# Binder edits at the surface of a bacterial DUF5615 protein

The target is a DUF5615 domain-containing protein from Bacteria.

Target sequence: MTDIKLLADMNISPQTVTALQQQGLDIIRVSEVMDGTASDLEILEFARQENRVIVTQDLDFSMLLALGGYNKPSLITLRLSLTDPNIVTQKLIDTIPQVEQILTEGGAVTIEDASVRTRRLPMR

Starting minibinder sequence: QNLKNGDYKAQARRVIRMFLFDLLIDGVTDETEEKMIDDLARKYKKLGLGATLREIMKAVAEVLKKYLPDAGFAYIDKTLQ

Predicted complex (target, then binder):
């Protein structure tokens, strides 16, 4: 079991969050800790302060990490052809243990249907 | 401020490299990548320090579409909506 703490963007299904919690992961949704009007920058700052890895399906957080040259928070971006909650859940269960070290140290992870790409932050 | 004075090329380089990474785009030559970075840096300089994240993302999409027209950009287009 990993010590990684996660923060799920609102484009991650509640079913996925629940299933990961049932696997023993410390994961919360943005809506549980922030107003629905919170900006992506505010969410990124919260994740950095609380040492949570952001999980998302869009590119907004990647943009912010690149613009600012930040080394944290770590980020998981899902780029799947099918976004059914069960598929997303299984990809995360399978992938997080394999990338735990880079997520802990500061990294960006992109998950696709057949591969996982990783890169250390800050982006150079 | 999203963009930083004197940092436009460094920011453009990181953004281009991050997006190629996120979109799983391989096979871009060093020459083409540098052209994309230079083009994006010029767009960022024109936008200036008051640029919104939406304007910054739109500029990236324009550069990616210009140099990599056959890549799928529905993902970026959806984010811009």
């Amino acid at each position: 079991m990993t010590d990684i703490k996660l923060l799920a963007d609102m484009n991650i299904s509640p079913q996925t969050v629940t299933a990961l919690q049932q696997q023993g992961l410390d994961i919360i949704r943005v809506s549980e800790v922030m107003d629905g009007t919170a900006s992506d920058l505010e969410i990124l700052e919260f994740a950095r302060q609380e040492n949570r890895v952001i999980v998302t399906q869009d590119l907004d957080f990647s943009m912010l990490l690149a613009l600012g040259g930040y080394n944290k928070p770590s980020l998981i971006t899902l780029r799947l052809s099918l976004t059914d909650p069960n598929i997303v859940t299984q990809k995360l269960i399978d992938t997080i243990p394999q990338v735990e070290q880079i997520l802990t140290e500061g990294g960006a992870v992109t998950i696709e249907d057949a591969s996982v790409r990783t890169r250390r932050l800050p982006m150079r | 401020q999203n963009l930083k004075n004197g940092d436009y090329k460094a920011q453009a380089r990181r953004v281009i490299r991050m997006f190629l990474f996120d979109l799983l785009i391989d096979g871009v030559t060093d020459e083409t990548e540098e052209k994309m970075i230079d083009d994006l840096a010029r767009k960022y300089k024109k936008l200036g320090l008051g640029a919104t994240l939406r304007e910054i993302m739109k500029a990236v999409a324009e550069v990616l579409k210009k140099y990599l027209p056959d890549a799928g950009f529905a993902y970026i287009d959806k984010t811009l909506q």

All structures and binding effects described here are predicted by computation, and none has been measured in an experiment.

## Helix 1 and the loops on either side

What does R13M, in the binder's first helix, do to predicted binding?

It leaves it about the same, so the starting design remains the reference. Binder R13 only grazes target R124, and methionine finds no lasting partner. The position appears to contribute little to the interface.

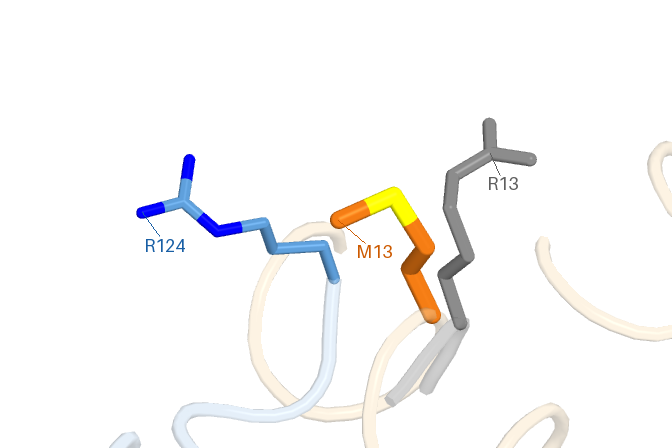
R13M near target R124, with the old side chain in gray, the new one in orange and the target in blue. Throughout, dashed lines are the polar contacts of just the one model drawn; the text follows the consensus of the predictions, so the two can differ.

How does the design fare with R14F, one residue along?

This variant is expected to be a far weaker binder and is dropped. Binder R14 hydrogen-bonds to the backbone of target A66 and L67 at the end of a helix, and rests against A66, G69, M123 and R124. Phenylalanine cannot donate those bonds, a plausible cause, although the variant's modelled placement is too uncertain to reveal its contacts.

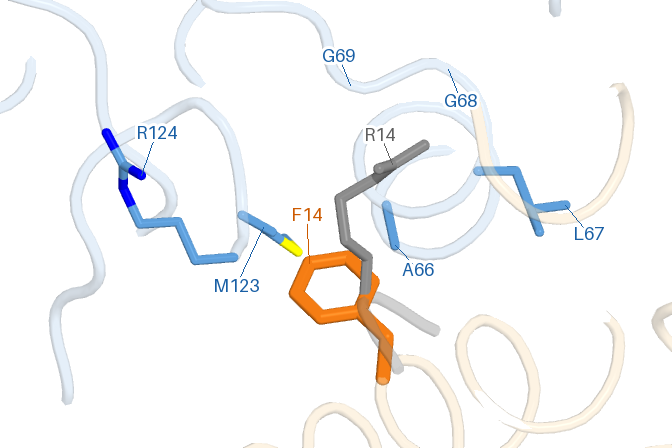
R14F with target A66, L67, G68, G69, M123 and R124.

What follows when F21D puts an acid in place of a ring on helix 1?

The variant is expected to bind about as well as the reference, which stays. Binder F21 lies across target strand residues A108, T110, R117, T118 and R119. Aspartate gives up most of this packing but forms a salt bridge with R119 and a backbone hydrogen bond to R117, while binder D22 gains a salt bridge to target R117. The polar gains may offset the loss.

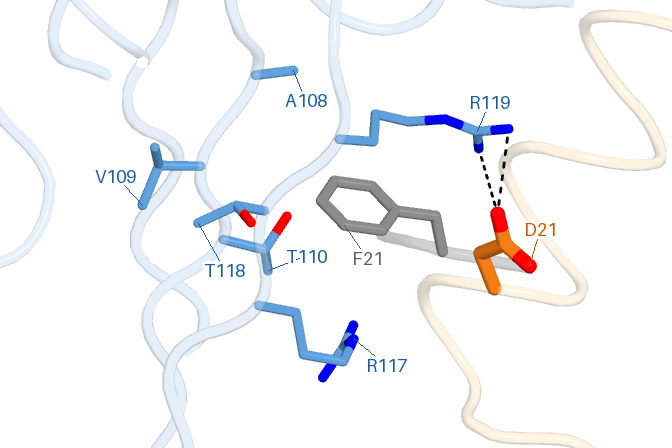
F21D with target A108, V109, T110, R117, T118 and R119.

What is the effect of R14D, a charge reversal on the same helix?

A much weaker binder is expected, and R14 is retained. Aspartate touches only target A66, losing the hydrogen bonds to the target backbone and the reach to G69, M123 and R124. Backbone carbonyls at a helix end suit a positively charged donor, which would explain why neither aspartate nor phenylalanine can stand in for arginine.

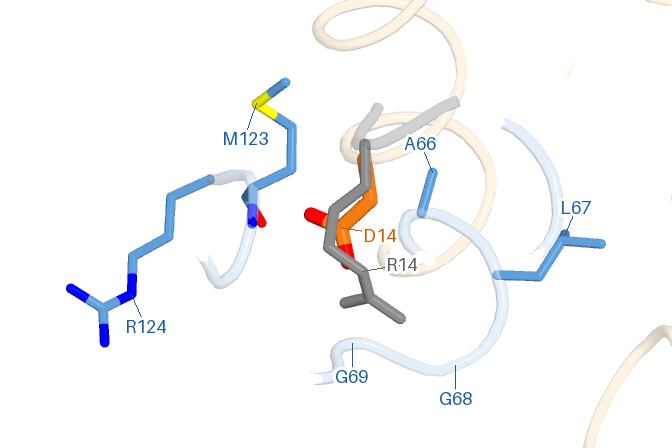
R14D beside target A66 to G69, M123 and R124.

Does L3M, in the loop near the binder's N-terminus, alter predicted binding?

Not appreciably, and the edit is not carried forward. Binder L3 just brushes target L67, and methionine makes no persistent contact. Hydrogen bonds from binder Q11 and Y75 to the backbone of target L67 and Q57, respectively, also disappear, suggesting that neither is essential.

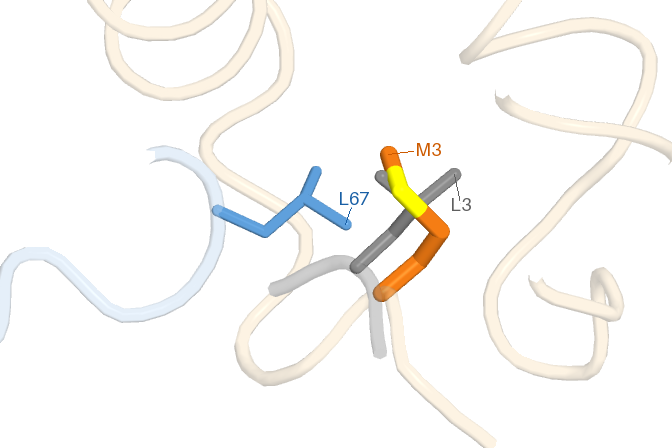
L3M near target L67.

How does D26Y, in the loop after helix 1, compare with the reference?

It is expected to be a comparable binder, so the reference holds. The salt bridge from binder D26 to target R117 gives way to a hydrogen bond and packing with the same arginine. Tyrosine offers both a hydroxyl and a flat face, so the exchange may be roughly even.

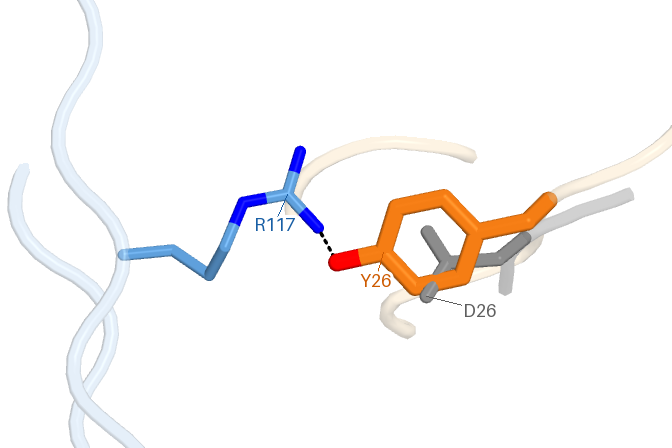
D26Y with target R117.

And D26E, which lengthens the side chain while keeping its charge?

Predicted binding is again about level, and D26 stays. Glutamate loses the salt bridge and makes only glancing contact with target R117. Taken with the tyrosine variant, this suggests that the bridge is worth little, as is common for ion pairs exposed to water.

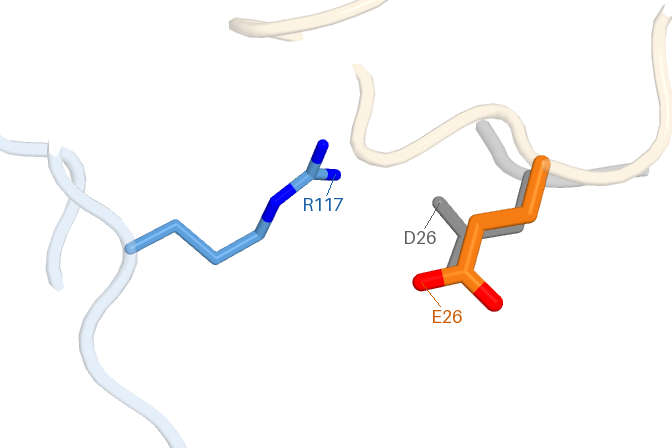
D26E with target R117.

## Helix 4, its approach loop and the aromatic contacts

What happens with G72D, in the binder loop leading to helix 4?

The variant is expected to be a stronger binder and becomes the reference. Neither glycine nor aspartate holds a steady contact with the target here, so the contacts do not explain the gain. Aspartate might stiffen the loop or feel the pull of the target's arginines from a distance, but both ideas are conjecture.

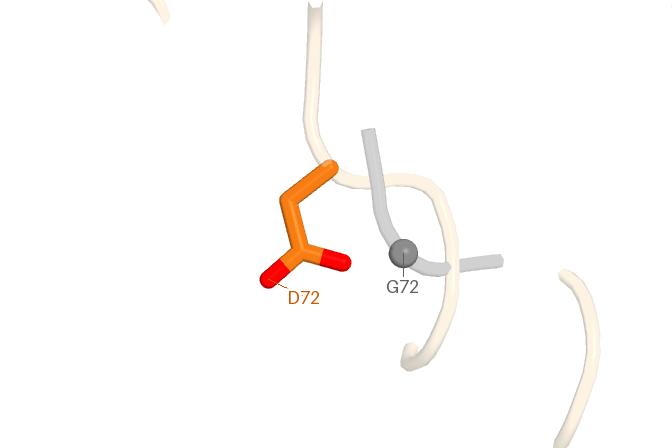
G72D, with no target residue close enough to be drawn.

With D72 in place, what does I76T on helix 4 do?

It is expected to give a weaker binder, so I76 is kept. Binder I76 sits against target L59, whereas threonine contacts target R79 instead, and binder M57 also loses touch with L59. A smaller, more polar side chain probably covers this hydrophobic leucine less well.

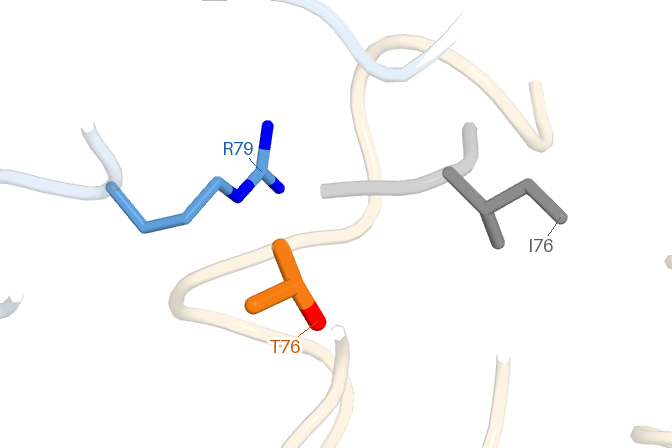
I76T with target R79, the old binder superimposed on the new pose.

Back on helix 1, how does the aliphatic replacement F21L perform?

A binder of similar strength is expected, and the reference keeps F21. Leucine retains the packing against target R117 and R119 but not against A108, T110 or T118. Binder M18 now reaches target A108, and binder D22 hydrogen-bonds to target T110. As with aspartate at this position, other contacts seem to make up for the missing ring.

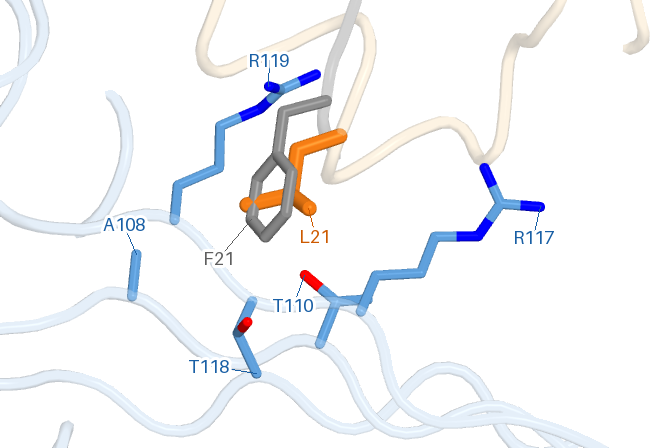
F21L with target A108, T110, R117, T118 and R119.

What comes of Y75W, which enlarges an aromatic side chain on helix 4?

Expected binding hardly moves, and the edit is not adopted. In the reference, binder Y75 hydrogen-bonds to the backbone of target Q57 and leans on L59 and R79. Tryptophan preserves these contacts and adds target D58 and T77. Losses elsewhere, including binder V15 against target M63 and binder F21 against target T110, may cancel the extra packing.

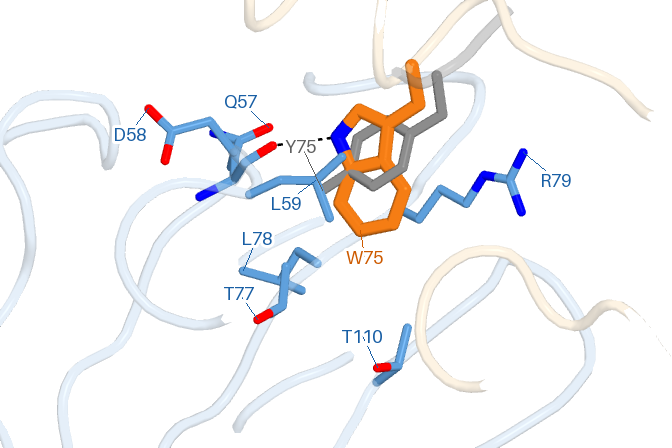
Y75W among target Q57, D58, L59, T77, L78, R79 and T110.

What about Y75F, which removes only the hydroxyl?

This variant is expected to be a stronger binder, and F75 joins D72 in the reference. The hydrogen bond to target Q57 is gone, but the ring now nestles among target Q57, D58, L59, T77 and R79. Binder D72 also gains a salt bridge with target R79. A compact ring with no polar group may settle here better than tyrosine or tryptophan, and the new bridge may share the credit.

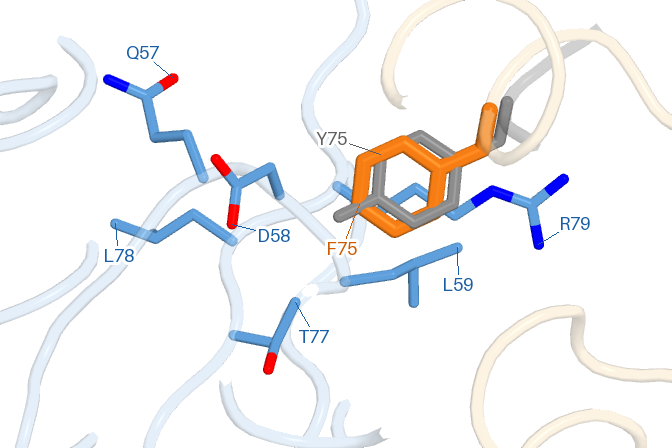
Y75F among target Q57, D58, L59, T77, L78 and R79.

How does T79H, farther along helix 4, turn out?

The expectation is a weaker binder, and T79 remains. Binder T79 lies against target D58 and L59. Histidine keeps both and adds packing and a hydrogen bond with target D60, so the contacts alone do not account for the decline. An added hydrogen bond is no guarantee of better predicted binding.

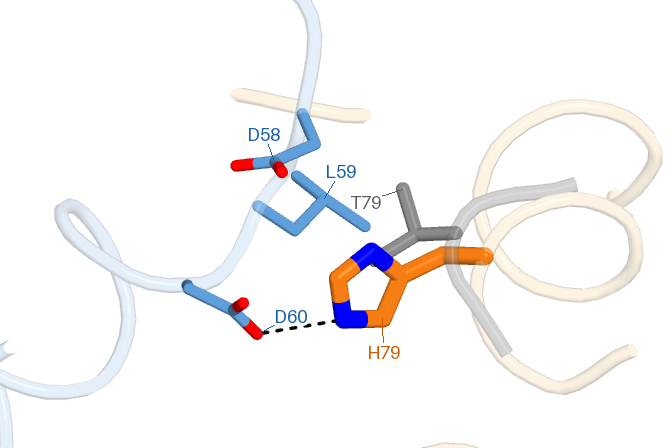
T79H with target D58, L59 and D60.

## The junction of helix 1 and the following loop

What does L23K do at the end of the binder's first helix?

It is expected to make a weaker binder and is set aside. Binder L23 forms a backbone hydrogen bond with target R79, which lysine scarcely reaches. Binder R17 also loses its packing against target M123 and R124, as does binder M18 against target A66. A positive charge near target R79 and R117 may be repelled, shifting the helix.

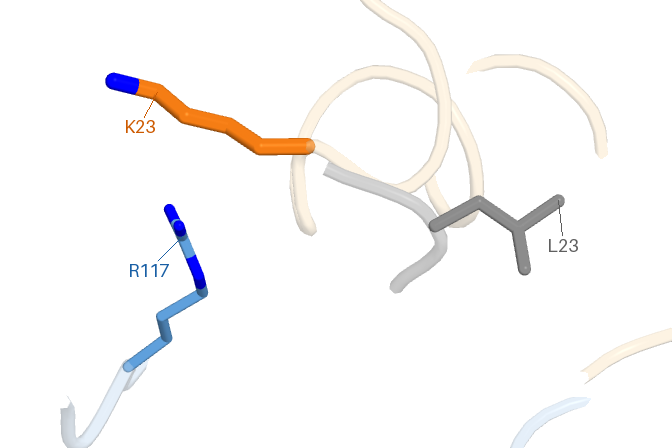
L23K with target R117, the old binder superimposed on the new pose.

What is the result of L24G, which removes a side chain from the adjoining loop?

A stronger binder is expected, and G24 enters the reference alongside D72 and F75. Binder L24 presses against target R79, E112 and R117, all of which glycine only skims. Binder F21 and D22, however, gain backbone hydrogen bonds to target R117, while binder D26 loses its salt bridge to it. Removing bulk may let that arginine approach the end of helix 1.

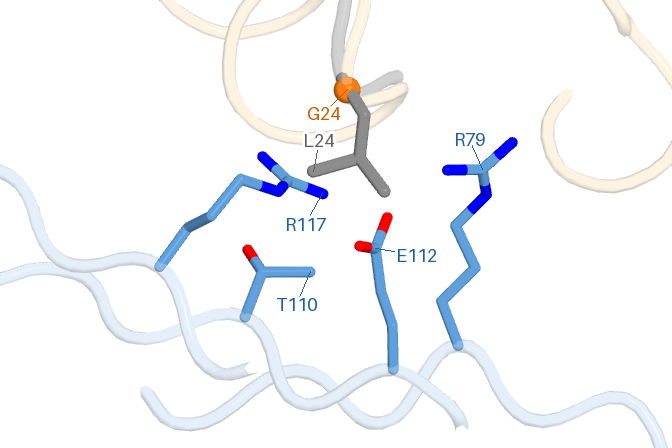
L24G with target R79, T110, E112 and R117.

Does adding a methyl group there, with G24A, change the prediction?

The variant is expected to be about as strong a binder, so G24 stays. Where glycine makes only faint contacts, alanine rests against target R117, and the neighbouring backbone hydrogen bonds survive. Small size, more than glycine's special flexibility, therefore seems to be what suits this position.

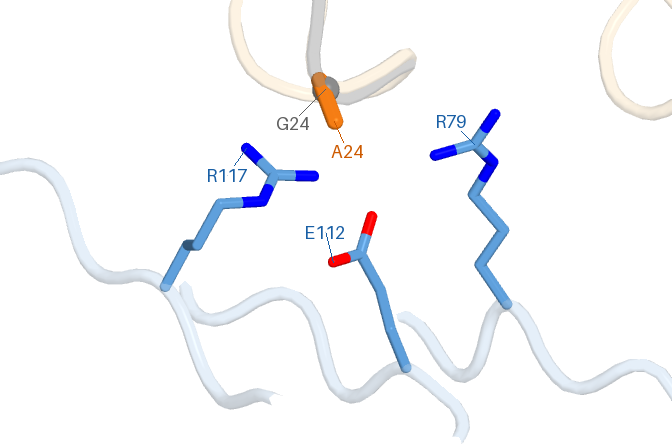
G24A with target R79, E112 and R117.

## The interface as a whole

The best design in the series carries L24G, G72D and Y75F. It is expected to be a far stronger binder than the starting design, and its interface is modelled with confidence.

Its sequence: QNLKNGDYKAQARRVIRMFLFDLGIDGVTDETEEKMIDDLARKYKKLGLGATLREIMKAVAEVLKKYLPDADFAFIDKTLQ

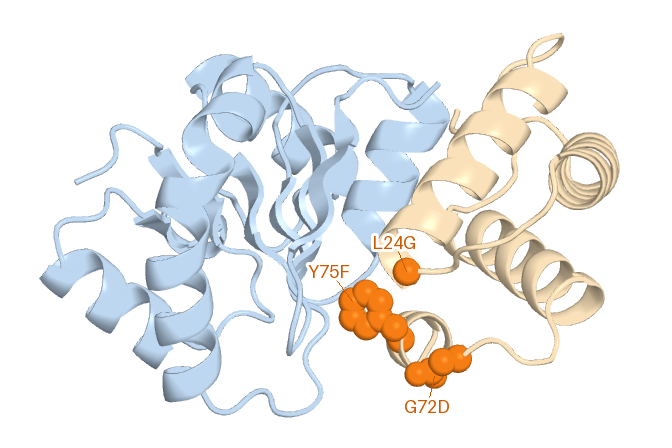
The whole final complex, with the target in pale blue, the binder in pale orange and the side chains that differ from the start as orange spheres.

The predictions favor a binder that covers the target's hydrophobic helical surface, around L59, M63, L64, A66 and L67, with nonpolar side chains. Binder V15, M18, F19, L53, I56, M57 and I76 do this job, though only I76 is probed by an edit. At the end of that target helix, the predictions strongly favor arginine at binder position 14, donating hydrogen bonds to the backbone of target A66 and L67.

Around target Q57 to L59 and R79, they favor phenylalanine at binder position 75 and aspartate at 72. Near target R117, they favor glycine or alanine at binder position 24. Position 21 is more permissive, accepting leucine or aspartate, and the edits tried at 3, 13 and 26 make little difference.

The changes to avoid, by these predictions, are phenylalanine or aspartate at binder position 14 above all, followed by lysine at 23, a small polar residue such as threonine at 76, and histidine in place of the compact threonine at 79.